# Substitutions in a minibinder against a DUF3828 domain-containing protein

The target, a DUF3828 domain-containing protein from Hyphomicrobiales: MRIVLPLAVAAALSASPAAAQDEDPGGLVGRLFCQMRSEGEPAIRYLLTRSLLAEIDKALAKNDVIAAARPDEKPPLGDGVPFQAYQDFAPECRVAPIDGGPDVEIGHVFPDQPAGSWTDRLVVRTEDGLAKIDDILYGPEEFKTGLRDVLATAFRRQ

The starting 83-residue minibinder: MSEGVIESLKDIAYLKELAKDYPQIRAALDKVEEDLLKEGKEALKSFHRILVRIWDLLEELDDDDDDDDRRRRRRRRRRRRRR

This is the structural model for those sequences.
């Protein structure tokens, strides 16, 4: 038995829900990022371009070599891949559009201490028809330094 | 195939239906499913946590729809009552 929705309701379903159309692909990947941020690289990897993931995998492989050689020392990525400017996980993670898209702003918000809050920027690119994160630019560095820069320089030190 | 993997595959199928209007989320679920099938029961805890996060997002998206509808209805009613 098909309990057919009223014609008006069926037309609304055919027109796609307004809420689904209000969330652009960059905004949606930003919200996925906010949900996954505390799980780190094992979760966030599903949101990344192939290029960025390749850079992370290369860096993690170098990190593993150093960790094996010096098990008593913290390697350069010992605190994990830095998907945010500071290590602390703010109680709130907010996504805001950036004019002209496709990039999005991530607000790391401490409601009890707003001055300690910061923003980062997700560099969003289309890959295979989907919005993906291609870099993360750190707001405390005025968006001049980001994840790709950290991966490129973390193993050059000393 | 272990019982935990089978249950996770059922969860993924359910989540894909919830995400039918969100290709971005469906694509993430497809890749999680692929990796679960490759890695099996040894990675179940990690995949479970990832699925919970996607589930939380889908609940947020549903709640956002309800809130937007209520705000639109309240604004419409408020304009009429201002008269």
């Amino acid at each position: 038995m098909r309990i057919v929705l009223p014609l008006a309701v069926a037309a609304a379903l055919s027109a796609s829900p307004a809420a689904a159309q209000d969330e652009d692909p960059g905004g949606l990947v930003g919200r996925l990022f906010c949900q996954m941020r505390s799980e780190g690289e094992p979760a966030i990897r599903y949101l990344l371009t192939r290029s960025l993931l390749a850079e992370i995998d290369k860096a993690l492989a170098k990190n593993d070599v150093i960790a094996a050689a010096r098990p008593d020392e913290k390697p350069p990525l010992g605190d994990g891949v830095p998907f945010q400017a500071y290590q602390d996980f703010a109680p709130e993670c907010r996504v805001a559009p950036i004019d002209g898209g496709p990039d999005v702003e991530i607000g790391h918000v401490f409601p009890d201490q707003p001055a300690g809050s910061w923003t980062d920027r997700l560099v969003v690119r289309t890959e295979d028809g989907l919005a993906k994160i291609d870099d993360i630019l750190y707001g405390p560095e005025e968006f001049k330094t980001g994840l790709r820069d950290v991966l490129a320089t973390a193993f050059r030190r000393q | 195939m272990s019982e935990g993997v089978i249950e996770s595959l059922k969860d993924i199928a359910y989540l894909k239906e919830l995400a039918k209007d969100y290709p971005q989320i469906r694509a993430a679920l497809d890749k999680v499913e692929e990796d679960l099938l490759k890695e099996g029961k040894e990675a179940l805890k990690s995949f479970h946590r990832i699925l919970v996060r996607i589930w939380d997002l889908l609940e947020e998206l549903d709640d956002d729809d309800d809130d937007d509808d209520r705000r639109r209805r309240r604004r419409r009613r408020r304009r009429r009552r201002r008269r």

The site was mostly helical. Target L28, L32, M36, A43 and Y46, with strand residues L130 and A131, offered a largely nonpolar surface to binder helices 2 and 3, while target R31, Q35, S38 and E39 supplied polar partners.

All structures and binding effects described here were computed, not measured. Each mutant was compared with the baseline, the best design so far. Residues belong to the binder unless marked as the target's.

## Y22A/Q24E

Loop residue Y22 touched target A20 and L28. Q24, in helix 2, lay against target L28, L130 and A131, hydrogen-bonding to the last one's backbone. The calculation strongly disfavored this mutant. No reliable complex emerged, perhaps because alanine could not replace the ring's packing.

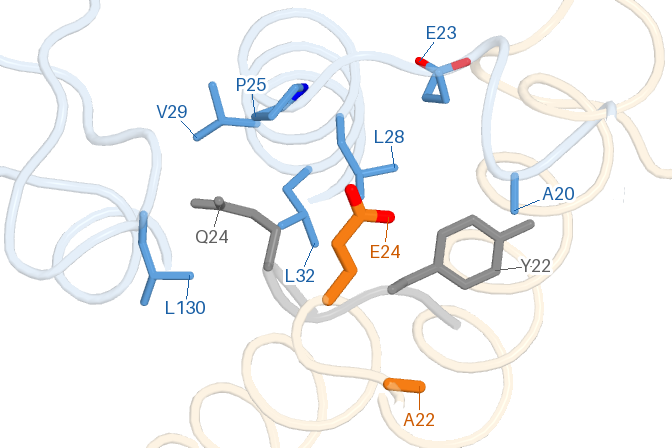
Y22A/Q24E overlaid on the baseline pose near target A20, L28 and L130, with old side chains gray, new ones orange and target residues blue. Each close-up shows one of several predicted models, with close polar atoms joined by dashes; some don't hold up in repeat predictions, and the text doesn't count them.

## I50F/L61D

In helix 3, I50 rested on target A43 and Y46, and L61 on target L28. Binding was predicted to weaken greatly. The binder shifted, F50 also reached target M36, and D61 paired with target R31, which lost its salt bridges to E60 and D64. Either ring bulk or the competing carboxylate may have been responsible.

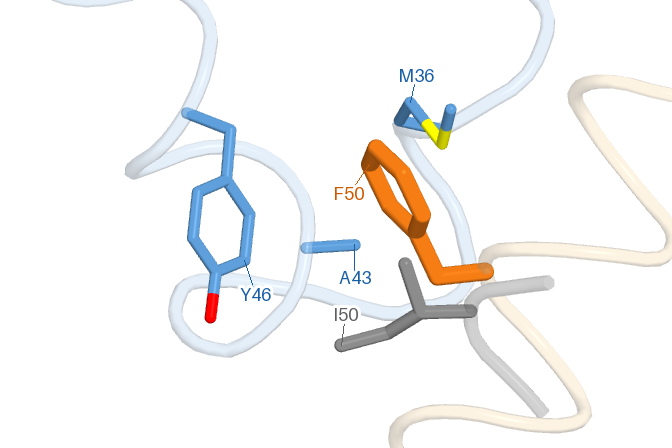
I50F beside target M36, A43 and Y46, with the old binder overlaid on the new pose.

## R49Y/D56N

R49 formed a salt bridge with target E39, while D56, also in helix 3, grazed target Q35. Predicted binding was essentially unchanged, and the pair was not kept. Y49 still packed against target E39, suggesting that this salt bridge was dispensable.

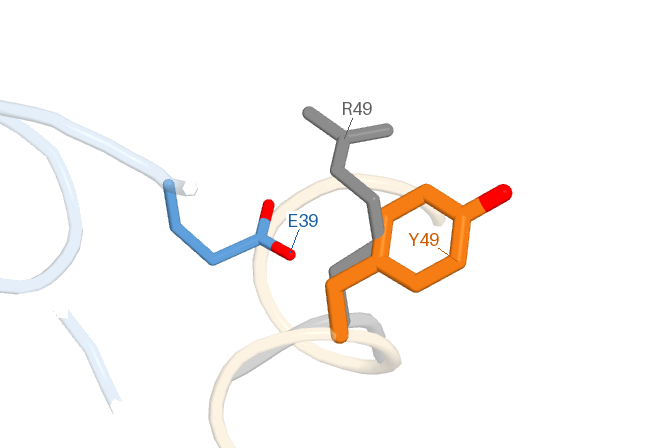
R49Y beside target E39.

## I50V/L61K

I50 covered target A43 and Y46, and L61 met target L28. This mutant was heavily disfavored. In a shifted pose, V50 kept both partners, while K61 bridged to target E23 but approached the positive target R31. Charge repulsion or thinner nonpolar packing could explain the loss.

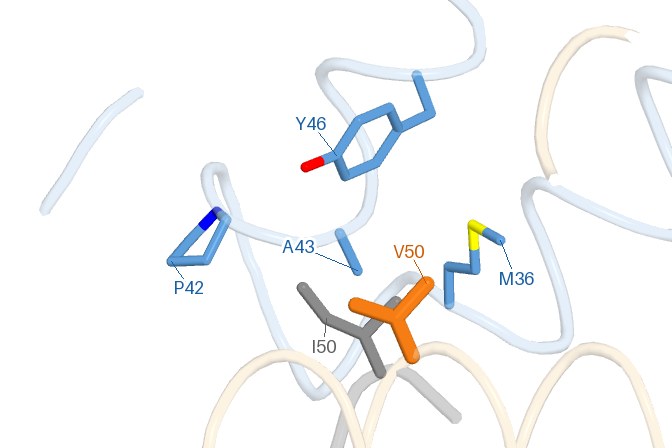
I50V among target M36, P42, A43 and Y46.

## R53Q/E60Y

From helix 3, R53 touched target Q35, hydrogen-bonded to target S38 and paired with target E39. E60 engaged target R31 and Q35. The substitutions were predicted to weaken binding sharply. The binder moved, with Q53 hydrogen-bonding to target Q35 and Y60 to target R31. These neutral groups probably compensated poorly for the lost salt bridges.

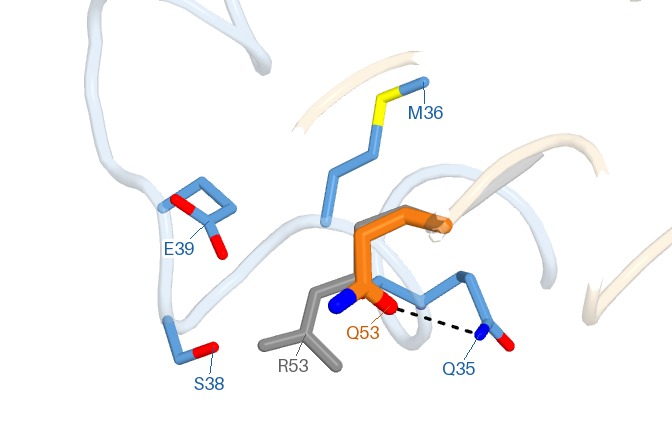
R53Q near target Q35, S38 and E39.

## Q24E/D65N

Q24 contacted target L28, L130 and A131, whereas D65 had no lasting partner. The calculation favored this mutant, which became the baseline. E24 kept the strand contacts and backbone hydrogen bond, and exchanged target L28 for target P25 and V29. N65 remained free. The new packing may have helped, although neither substitution was tested alone. In hindsight, Y22A was the likelier liability in Y22A/Q24E.

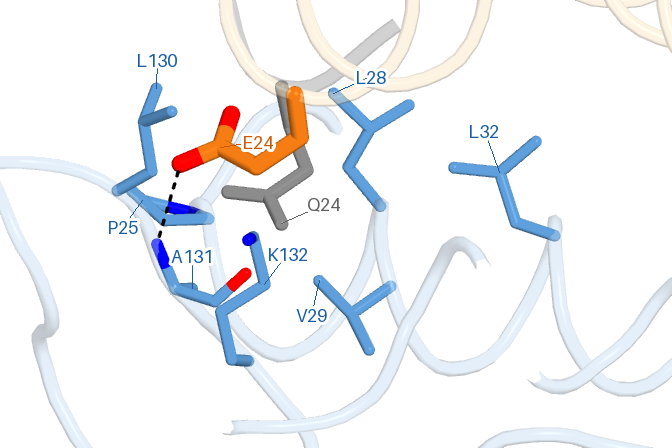
Q24E among target P25, L28, V29, L130 and A131.

## V32L/R53K

V32, in helix 2, leaned on target Y46, and R53 spanned target Q35, S38 and E39. Weaker binding was predicted. L32 retained its partner in an altered pose, and K53 touched target Q35 and E39 without arginine's hydrogen bond or salt bridge. The cost could have come from those losses or from leucine's extra bulk.

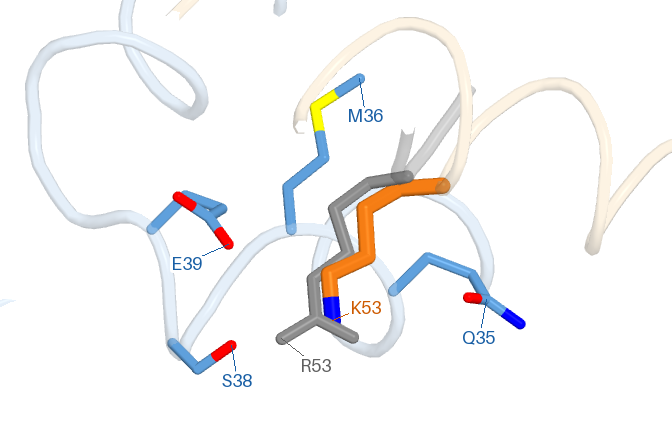
R53K near target Q35, S38 and E39.

## I25K/V32S

I25, in helix 2, sat against target L28 and L32, and V32 against target Y46. The pair was strongly disfavored. The binder could not be placed with confidence, plausibly because charged and polar groups are costly to bury against nonpolar side chains.

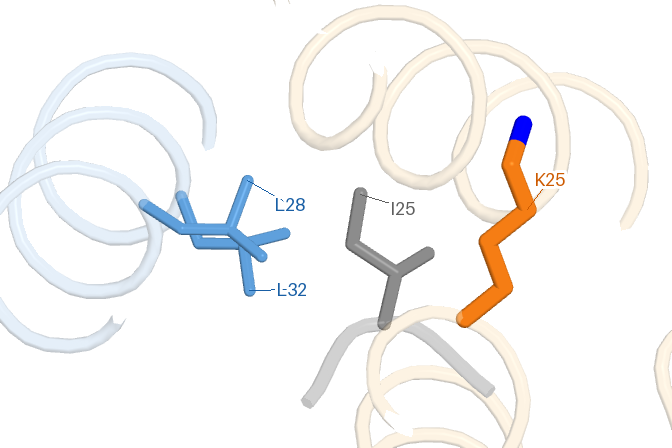
I25K overlaid on the baseline pose beside target L28 and L32.

## P23I/K31Y

In helix 2, P23 brushed target L130 and K31 lay against target Y46. The calculation predicted much weaker binding. No dependable pose was available to show why. Proline may have helped start the helix, or the new ring may have crowded target Y46.

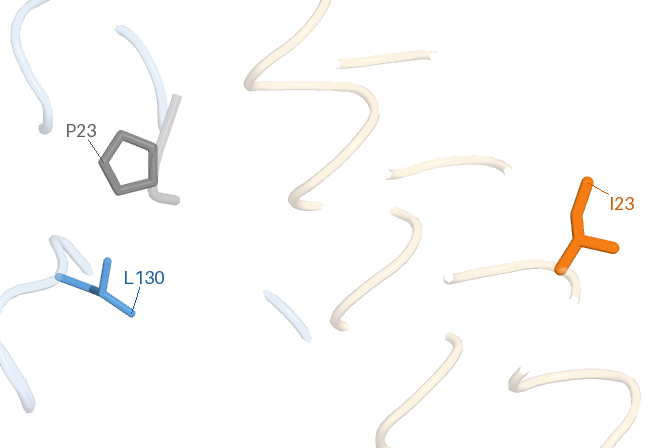
P23I overlaid on the baseline pose beside target L130.

## Y22M/R53Y

Y22 covered target L28, while R53 engaged target Q35, S38 and E39. This combination was disfavored by a wide margin. The complex was too uncertain to assign contacts, but losing the loop's ring or replacing a flexible cation with a rigid aromatic could have spoiled the fit.

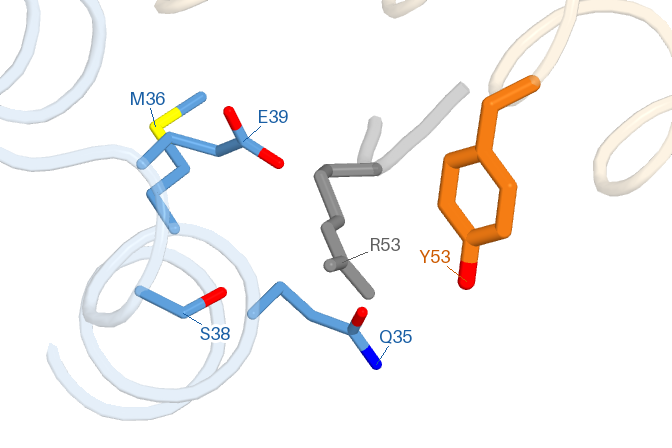
R53Y overlaid on the baseline pose near target Q35, S38 and E39.

## S46I/D64E

In helix 3, S46 scarcely reached target P42, and D64 formed a salt bridge with target R31. The pair was predicted to strengthen binding and was carried forward. I46 packed against target P42, and E64 kept the bridge, though it neared the negative target E23 and L61 left target L28. Added nonpolar contact, glutamate's longer reach, or both probably outweighed these costs.

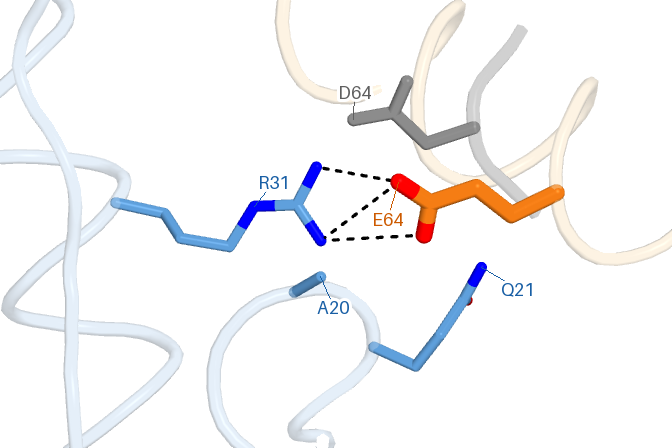
D64E near target A20, Q21 and R31.

## A28V/R53K

A28, in helix 2, skimmed target Y46, and R53 met target Q35, S38 and E39. The calculation showed no clear preference, so the baseline stood. The binder shifted, V28 packed against target Y46, and K53 kept only target Q35. Valine may have offset the lost polar bonds, or lysine may have cost little.

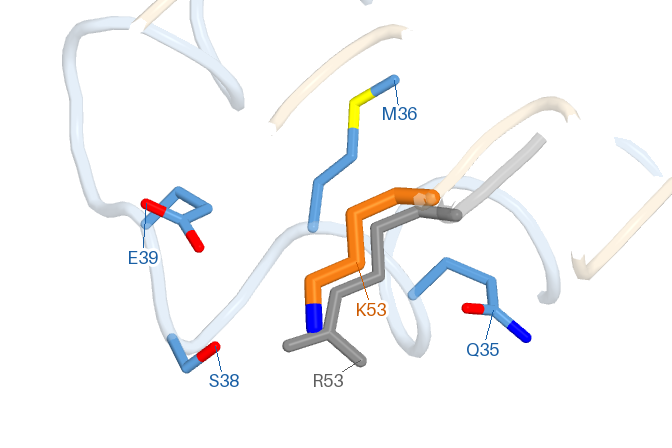
R53K beside target Q35, M36, S38 and E39.

## I54V/D56S

I54, in helix 3, pressed on target M36, and D56 lightly touched target Q35. Predicted binding hardly moved, and neither substitution was retained. S56 stayed peripheral, V54 nearly lost target M36, and L57 left target Q35. However, I50 and R53 now reached target M36, possibly compensating.

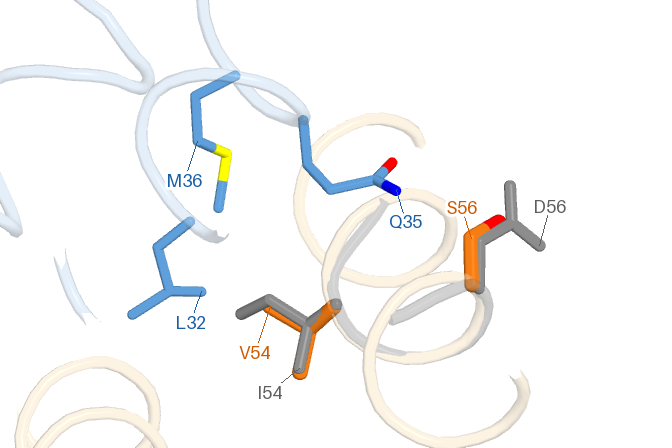
I54V/D56S near target L32, Q35 and M36.

## E24Y/E64N

E24 touched target P25, V29 and L130 and hydrogen-bonded to the backbone of target A131. E64 paired with target R31. A large weakening of binding was predicted. Y24 packed in the same region without the hydrogen bond, N64 had no steady partner, and Y22, I25 and L57 lost contacts as the binder moved. Removing polar anchors from both helices probably loosened the fit.

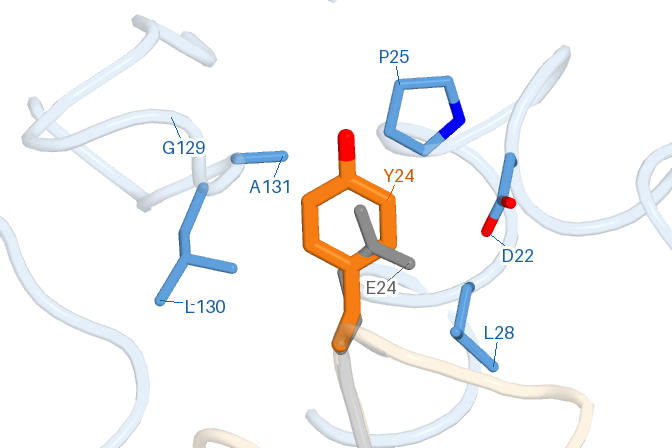
E24Y near target P25, L28, L130 and A131, with the old binder overlaid on the new pose.

## I50F/N65D

I50 rested against target A43 and Y46, while N65 made no persistent contact. The calculation heavily disfavored the mutant. F50 and R53 gained contact with target M36, E60 lost its hydrogen bond to target Q35, and D65 stayed free. Both F50 mutants fared badly, suggesting that the ring fitted poorly, although restoring the charge at 65 may also have mattered.

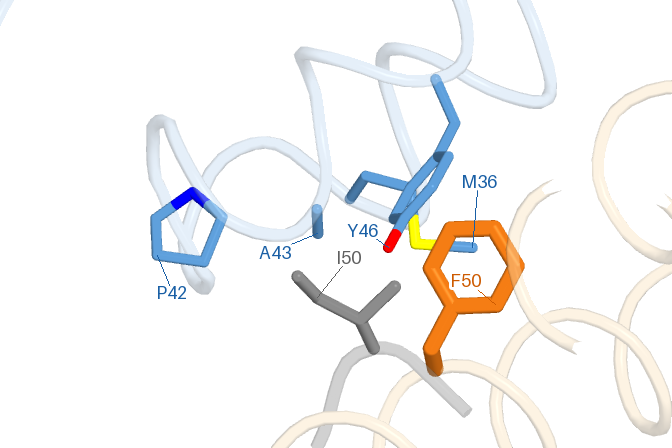
I50F among target M36, P42, A43 and Y46.

## A28T/D66N

A28 only grazed target Y46, and D66 had no stable partner. This mutant was neither favored nor disfavored, and was set aside. T28 packed against target Y46 in a shifted pose, while N66 stayed free. Extra contact here apparently brought little benefit.

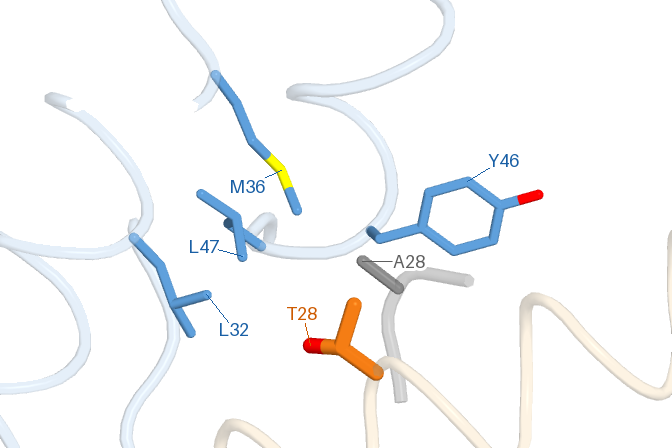
A28T near target L32, M36, Y46 and L47.

## The final design and what the target wants

The best design carried Q24E/S46I/D64E/D65N: MSEGVIESLKDIAYLKELAKDYPEIRAALDKVEEDLLKEGKEALKIFHRILVRIWDLLEELDDENDDDDRRRRRRRRRRRRRR

Its interface was modelled with confidence, and it was predicted to bind more strongly than the start.

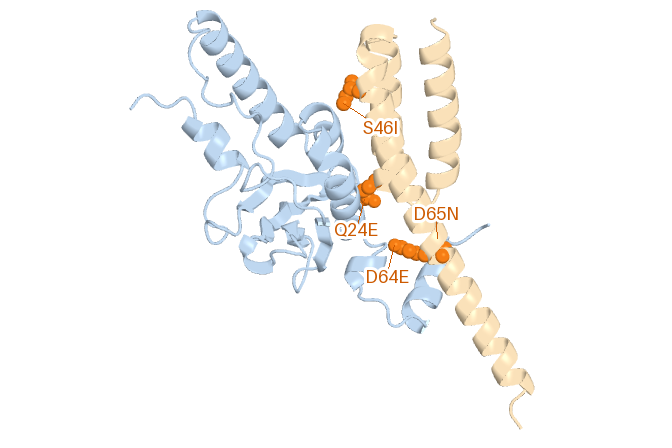
The final complex, with the target pale blue, the binder pale orange and the substituted side chains as orange spheres.

Because substitutions came in pairs, preferences at single positions remained inferences. The predictions favored aliphatic side chains over the nonpolar surface: I25 and L57 around target L32, V32 and I50 on target Y46, and I46 on target P42. They also favored keeping Y22 on target L28 and retaining P23 and K31.

Around this core, the favored designs had E24 hydrogen-bonded to the backbone of target A131, R53 reaching target S38 and E39, and acidic residues at 60 and 64 facing target R31. Positions 28, 49, 54, 56 and 66 tolerated the changes tried. The predictions argued against polar residues at 25 and 32, charge at 61, aromatic rings at 24, 50 and 53, and neutral replacements at 53, 60 and 64.